The binder covers a surface made mostly of β-strands on a lipoate–protein ligase from Chloroflexota, along with an adjoining loop and one residue of a helix. The binder is a nanobody of 121 residues, and both chains are numbered sequentially, without an antibody numbering scheme. All structures and binding changes come from a computer model that evaluates predicted interfaces, and none is measured.

Target sequence: MKTATLTRKIPGGKLVRLDLTYSDHIESAKITGDFFLHPEDTLEALVAVIQGTALPINPTALTAKLEQVLADNNAQLIGASPADLVAILQEALT

Starting nanobody: QVQLVESGGGLVQPGGSLRLSCAASGIDFRRATMGWYRQAPGKQRELVARSMDDGPNYYADSVKGRFTISRDNDKSTVYLQMNSLKPEDTAVYYCNIRRFYYDTGELYDSWGQGTQVTVSS

In silico complex, binder last:
């Protein structure tokens, strides 16, 4: 069981912090930052998609899943994108 | 110390307009993420509008097309222009700033005292 913590400033955007525990898959994930997300409950749905993802991640597939979560919840995410989150996630897991 | 002071509330007839102001101090206003929330009696506080420092503003579906959030960085003030007011807009309106502390991962909200808006039918 490994842990990782990573904070990144999105160019033209906001700060994003990831806190992870993982093994051969992502066991737990926490996403925080000064980005905007509404409805705020959408964050739990994003985390639920990330948790349980097998490593190594498929960045394109995971990005698409997160985009679908936003669409399904009629959510707005401002200051970060699903692609930004996946890029930071991939960096944290390296 | 962050301080937020709302003003501009009052009693107005349906279809009327009001402009709320929120003066901020103790922060770098130009980079602040500011918002307006409202709370009607017996209901939970809800997000009405949020002004981003770089990006589109957010509006709740119930106020889109009627309310406009704006800011004046020189006056450290955020505004909420409310047009075509309806009785269901009656609430205490609160100004908010949200601050993120990246080294702890904590989010903190600062709130003003609130200003009453009453739309009588």
């Amino acid at each position: 069981m490994k842990t990782a913590t990573l904070t990144r400033k999105i160019p033209g955007g906001k700060l994003v912090r990831l806190d992870l525990t993982y093994s051969d898959h992502i066991e737990s994930a926490k996403i925080t930052g000064d980005f905007f997300l509404h409805p705020e409950d959408t964050l739990e749905a994003l985390v639920a998609v990330i948790q349980g993802t097998a490593l190594p991640i498929n960045p394109t597939a995971l990005t698409a899943k997160l985009e679908q979560v936003l669409a399904d919840n009629n959510a707005q995410l401002i200051g970060a994108s699903p692609a930004d989150l996946v890029a930071i996630l991939q960096e944290a897991l390296t | 110390q962050v301080q937020l002071v709302e003003s501009g509330g009052g009693l107005v007839q349906p279809g009327g307009s009001l402009r709320l102001s929120c003066a901020a101090s103790g922060i770098d206003f130009r980079r602040a993420t500011m918002g307006w929330y409202r709370q009607a009696p017996g209901k939970q506080r809800e997000l009405v509008a949020r002004s981003m420092d770089d990006g589109p503003n957010y509006y709740a579906d119930s106020v889109k097309g009627r309310f406009t959030i704006s800011r004046d960085n020189d006056k450290s003030t955020v505004y909420l222009q409310m047009n075509s007011l309806k009785p269901e807009d009656t609430a205490v309106y609160y100004c908010n700033i949200r601050r993120f502390y990246y080294d702890t991962g904590e989010l903190y909200d600062s709130w003003g005292q609130g200003t009453q808006v009453t739309v009588s039918s």

At the start, the nanobody's CDR2 and framework Leu47 lie over target Phe36, His38 and Ile78, while its Thr33 and Asp53 engage target Lys14. CDR3 covers target Thr7, Leu15, Arg17 and Thr32 through Asp34, and its Arg98 forms a salt bridge with target Glu40.

## Step 1: Y58F

Tyr58 in CDR2 rests against target Phe36 and His38, and the edit removes its hydroxyl. The calculation favors the change, making it the current lead. Phe58 keeps those contacts and adds target Gln76, while binder Asp54 gains a salt bridge with target Lys14. A less polar ring may settle more easily against this aromatic patch.

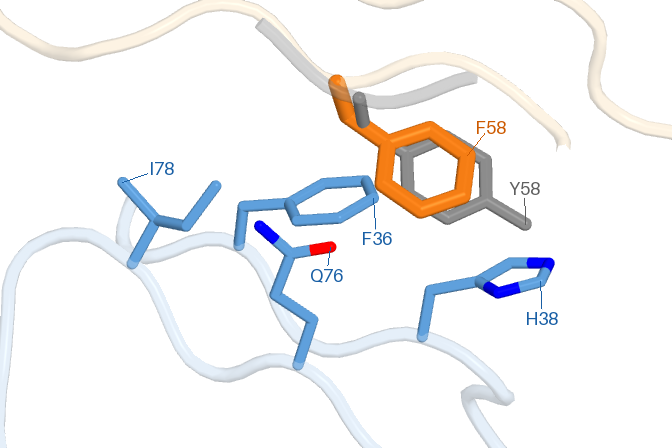
Y58F beside target Phe36, His38, Gln76 and Ile78, with the old side chain gray, the new one orange and target residues blue. In every panel, a dashed line is a polar contact in that particular model; only those that persist from model to model count as bonds in the text.

## Step 2: F100Y/D103W/T104I

In CDR3, Phe100 lies against target Leu15, Thr32, Gly33 and Asp34, Asp103 hydrogen-bonds to target Arg17 through its backbone, and Thr104 grazes Arg17. The combination is favored and becomes the current lead.

Tyr100 keeps the ring contacts and adds hydrogen bonding to Thr32, including its backbone. Trp103 and Ile104 make the same contacts as their predecessors, and binder Glu106 gains a salt bridge with target Lys30. The new hydroxyl is a plausible contributor, but the edits cannot be credited separately.

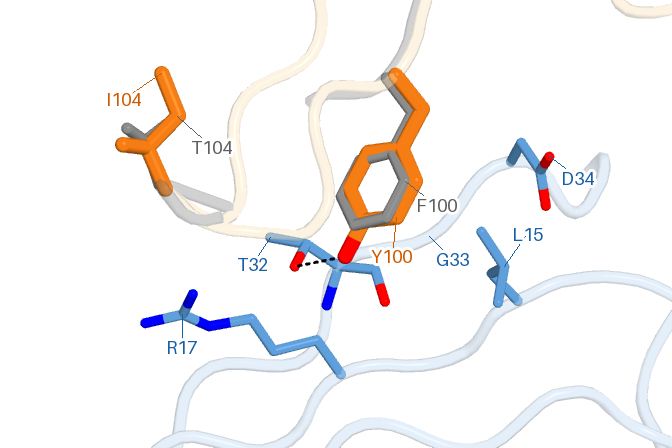
F100Y and T104I with target Leu15, Arg17, Thr32, Gly33 and Asp34.

## Step 3: F58Y

This edit returns the hydroxyl to binder Phe58, which touches target Phe36, His38 and Gln76. It is strongly disfavored, and the model cannot place the nanobody reliably. The direction agrees with step 1, but the contacts do not explain the severity, since the starting design binds in the model with Tyr58.

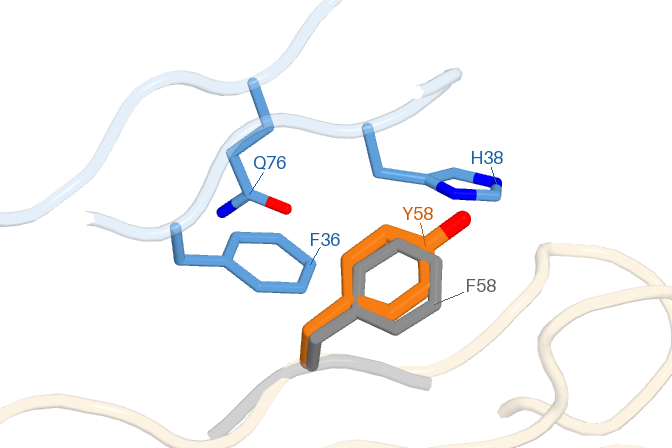
F58Y near target Phe36, His38 and Gln76.

## Step 4: R50N/Y100H/I104V

Arg50 in CDR2 leans on target Phe36, Tyr100 hydrogen-bonds to target Thr32, and Ile104 brushes target Arg17. The calculation strongly disfavors the set and finds no dependable pose. Asparagine has less reach than arginine, and histidine cannot reproduce tyrosine's ring and hydroxyl, though the cost of each edit is unknown.

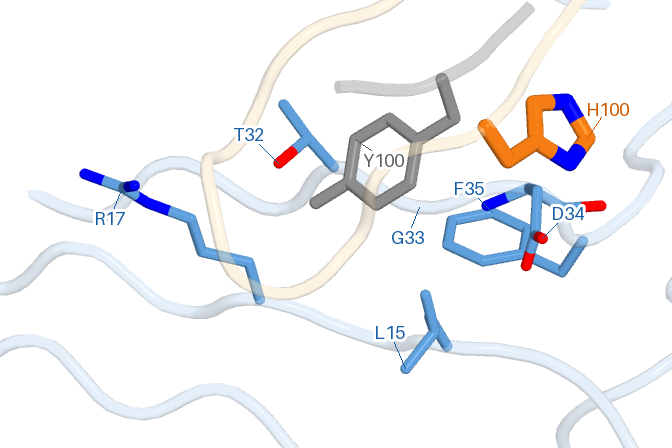
Y100H overlaid on the earlier design's pose, with target Leu15, Arg17 and Thr32 through Phe35.

## Step 5: G105D

Gly105 in CDR3 makes only glancing contact with target Arg17, Lys30 and Thr32. Aspartate here is heavily disfavored, leaving the binding mode uncertain. Although the nearby positive charges look complementary, the loop may depend on glycine's small size or backbone freedom.

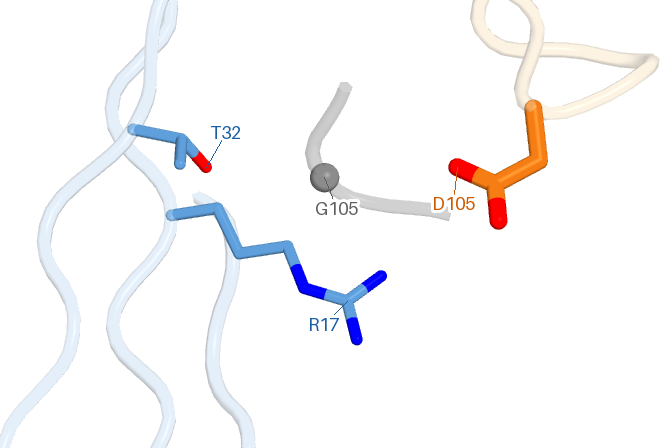
G105D overlaid on the earlier design's pose, next to target Arg17 and Thr32.

## Step 6: Y100S

Binder Tyr100 spans target Leu15 and Thr32 through Asp34. Its replacement by serine is strongly disfavored, and no convincing complex emerges. Serine keeps a hydroxyl, but is probably too short to reach Thr32 or cover the surface under the ring.

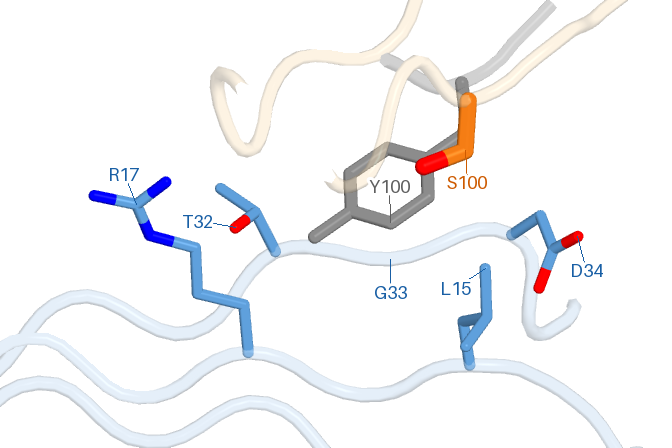
Y100S with target Leu15, Arg17, Thr32, Gly33 and Asp34.

## Step 7: G105R

Arginine replaces binder Gly105, which skims target Arg17, Lys30 and Thr32. The calculation disfavors it by a wide margin and yields no trustworthy pose. Repulsion from Arg17 and Lys30 is possible, but with both charges faring poorly, crowding or loop strain is the simpler inference.

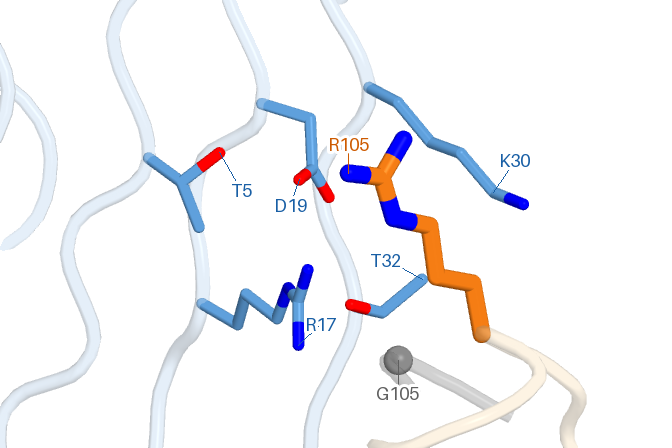
G105R among target Thr5, Arg17, Asp19, Lys30 and Thr32.

## Step 8: M52V/R98I/E106H

Met52 in CDR2 now contacts only target Phe36, while Arg98 and Glu106 in CDR3 form salt bridges with target Glu40 and Lys30, respectively. Together the edits are strongly disfavored, and the nanobody's position becomes unclear. They remove the binder's side of both charge pairs and shorten a hydrophobic side chain, any of which could matter.

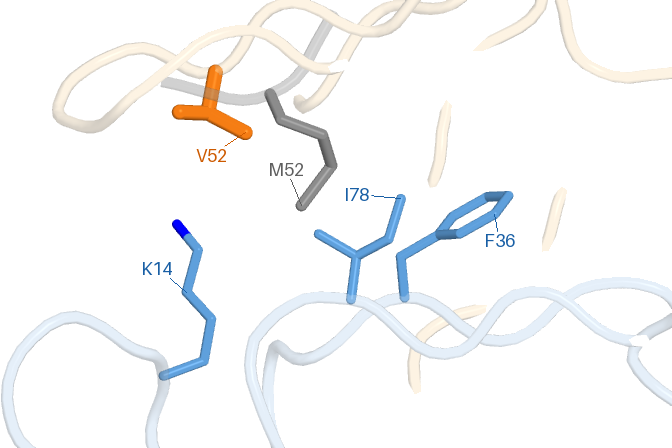
M52V near target Lys14, Phe36 and Ile78.

## Step 9: L107F

Leu107 in CDR3 lightly touches target Gly33. The calculation strongly disfavors phenylalanine, giving no reliable arrangement of the chains. A rigid ring may be hard to accommodate here, although so faint an original contact offers little explanation.

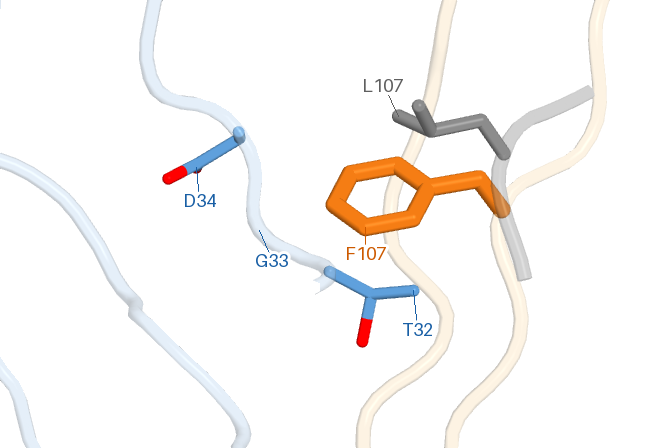
L107F beside target Thr32, Gly33 and Asp34.

## Step 10: Y100I

Isoleucine takes the place of binder Tyr100, whose ring meets target Leu15 and whose hydroxyl can bond to target Thr32. This is sharply disfavored, with the pose left in doubt. A short, branched side chain presumably cannot cover the strand as a flat ring does.

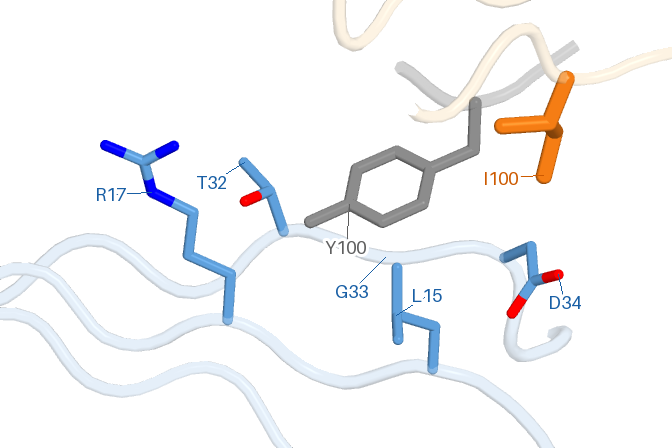
Y100I with target Leu15, Arg17, Thr32, Gly33 and Asp34.

## Step 11: P56A

Pro56 in CDR2 sits against target Ile78. Alanine is strongly disfavored, and the model settles on no clear complex. Proline probably supplies both a nonpolar contact and a backbone constraint that shapes the loop.

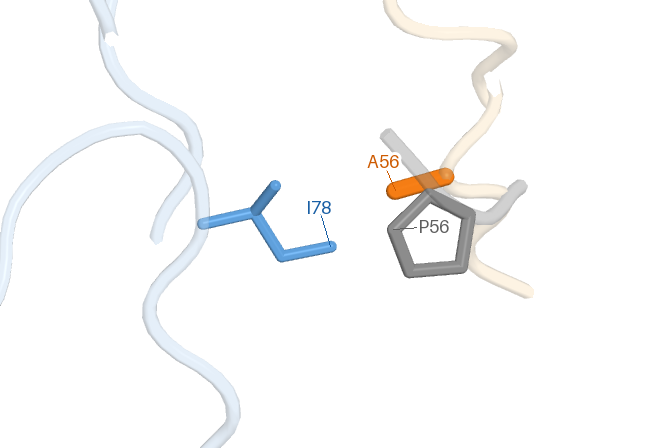
P56A next to target Ile78.

## Step 12: Y100L

Leucine is substituted for binder Tyr100, over target Leu15 and Thr32 through Asp34. The calculation disfavors it heavily and produces no credible pose. Phenylalanine holds this site in the starting design without a hydroxyl, so the missing ring is the likelier cause.

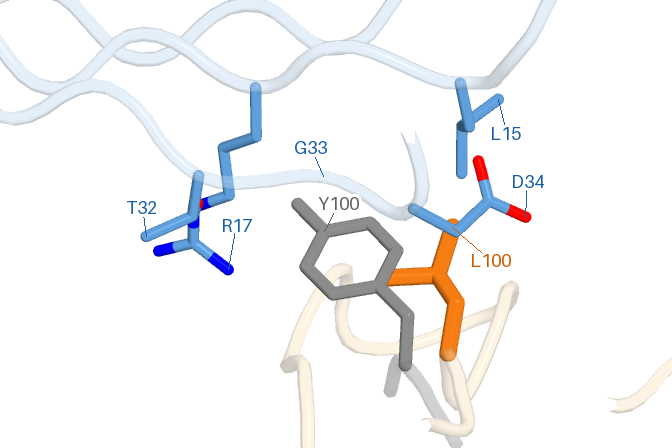
Y100L with target Leu15, Arg17, Thr32, Gly33 and Asp34.

## Step 13: D54V/Y100W/G105L

In the current lead, Asp54 only grazes target Gly12 and Gly13, Tyr100 bonds to target Thr32, and Gly105 lies lightly against target Arg17, Lys30 and Thr32. This combination is disfavored, though it retains a pose.

Val54 contacts Gly12, Gly13 and Lys14, and binder Met52 also reaches Lys14. Trp100 keeps the ring contacts without the hydrogen bonds to Thr32. Leu105 presses against Arg17, so a side chain can fit there in this context. However, the backbone bond from Trp103 to Arg17 and the salt bridge from Glu106 to Lys30 disappear. The added packing apparently fails to offset the polar losses.

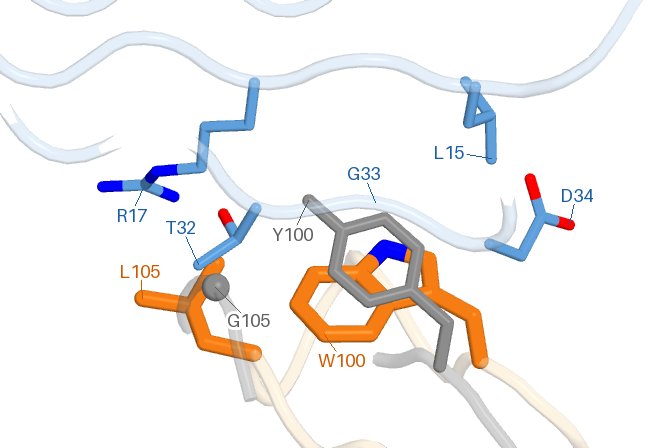
Y100W and G105L with target Leu15, Arg17, Thr32, Gly33 and Asp34.

## Step 14: D54I/F58N/L107M

Binder Asp54 brushes target Gly12 and Gly13, Phe58 meets target Phe36, His38 and Gln76, and Leu107 grazes target Gly33. The calculation is about indifferent to the set, so the current lead stays.

Ile54 contacts Gly13 and Lys14, Met52 again reaches Lys14, and Met107 still skims Gly33. Asn58 loses His38 but keeps Phe36 and hydrogen-bonds to Gln76. Gains and losses may cancel, and a ring at position 58 is evidently dispensable alongside these edits.

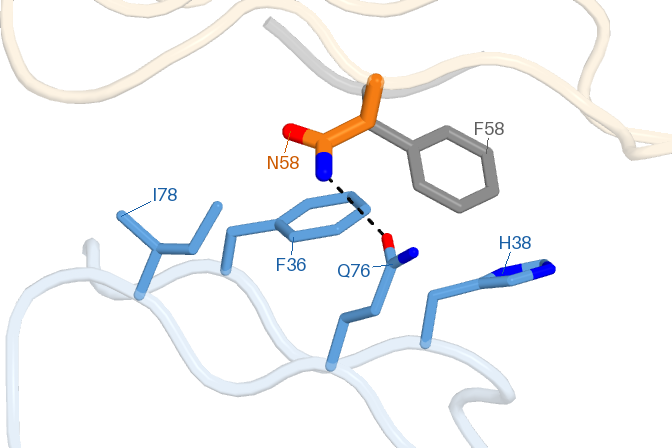
F58N beside target Phe36, His38, Gln76 and Ile78.

## Step 15: T33S

Thr33 in CDR1 has by now lost its starting bond to target Lys14 and has no consistent target contact. Serine is favored by the calculation and enters the current lead. It makes no consistent contact either, so the interface contacts do not explain the gain.

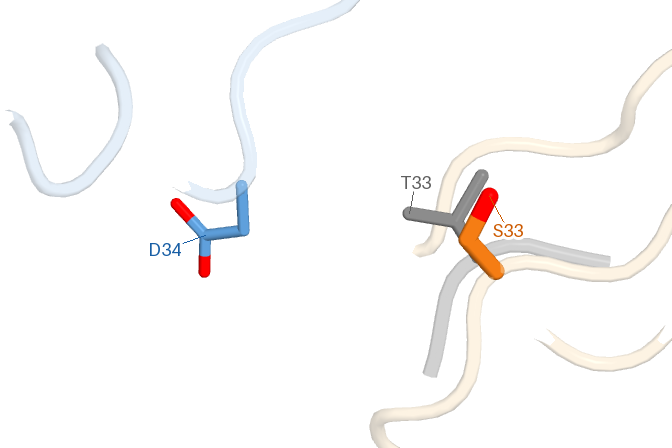
T33S with target Asp34.

## Step 16: L107T

Threonine replaces binder Leu107 at its faint contact with target Gly33. The edit is favored and is carried forward. Thr107 touches Gly33 just as lightly. Given the result with phenylalanine, a smaller, more polar residue may suit this edge of the interface, but no new contact confirms that.

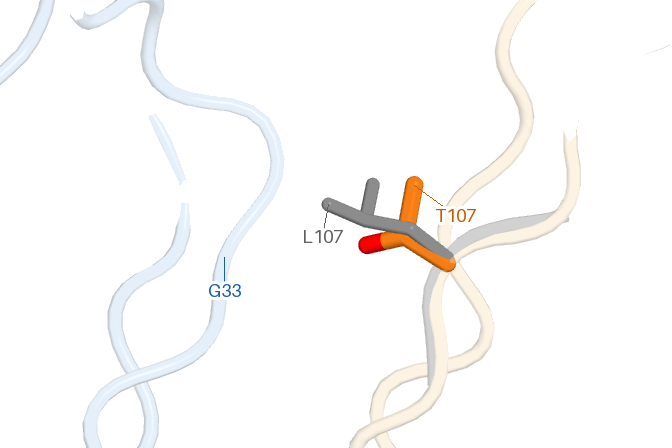
L107T next to target Gly33.

## Step 17: F58M

Methionine replaces binder Phe58 against target Phe36, His38 and Gln76. The calculation strongly disfavors it and cannot locate the binder with confidence. This flexible side chain may offer neither phenylalanine's flat face nor asparagine's bond to Gln76.

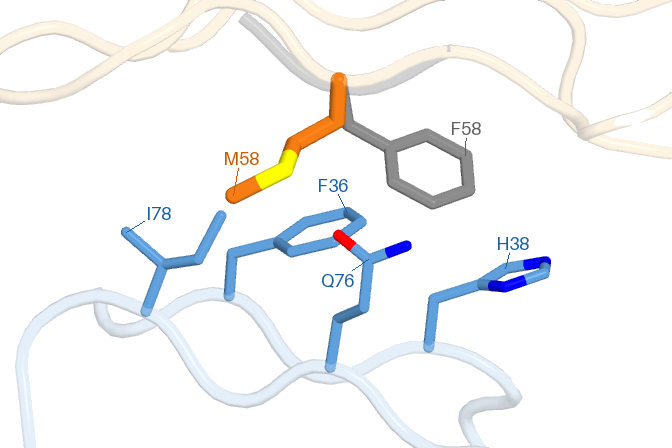
F58M overlaid on the earlier design's pose, with target Phe36, His38, Gln76 and Ile78.

## Step 18: F58R

Arginine is placed at binder position 58, where phenylalanine touches target Phe36, His38 and Gln76. It is strongly disfavored, with no well-defined complex. A long, charged side chain is probably a poor match for this largely uncharged patch.

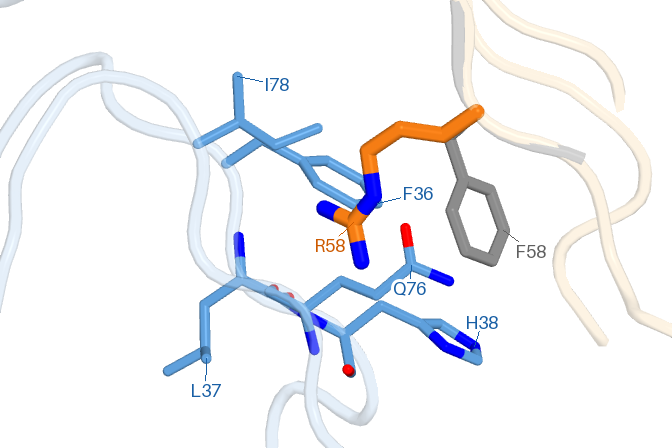
F58R overlaid on the earlier design's pose, with target Phe36, Leu37, His38, Gln76 and Ile78.

## What this target wants

The best design is the lead from step 16, carrying T33S/Y58F/F100Y/D103W/T104I/L107T. The calculation favors it far above the start, although its predicted interface is only moderately confident.

Final nanobody: QVQLVESGGGLVQPGGSLRLSCAASGIDFRRASMGWYRQAPGKQRELVARSMDDGPNFYADSVKGRFTISRDNDKSTVYLQMNSLKPEDTAVYYCNIRRYYYWIGETYDSWGQGTQVTVSS

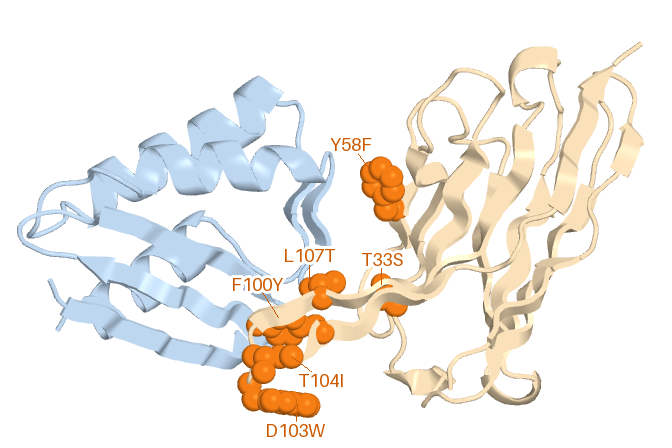
The final complex, with the target pale blue, the binder pale orange and side chains that differ from the start as orange spheres.

The predictions favor aromatic side chains at binder positions 100 and 58. Tyr100 covers target Leu15 and Thr32 through Asp34 while hydrogen-bonding to Thr32. Phe58 meets target Phe36 and His38, supported by binder Leu47, Arg50 and Met52 on Phe36, and Pro56 on target Ile78.

Around these, the favored design pairs binder Asp53, Arg98 and Glu106 with target Lys14, Glu40 and Lys30, respectively, although none of these salt bridges is tested alone. Binder Tyr102 touches target Thr7 and Leu15 and, like Trp103, bonds to target Arg17 through its backbone.

On the binder, the predictions also favor serine at 33, glycine at 105 and threonine at 107. They argue against small or aliphatic residues at 100, tyrosine, methionine or arginine at 58, alanine at 56, either charge at 105 and phenylalanine at 107.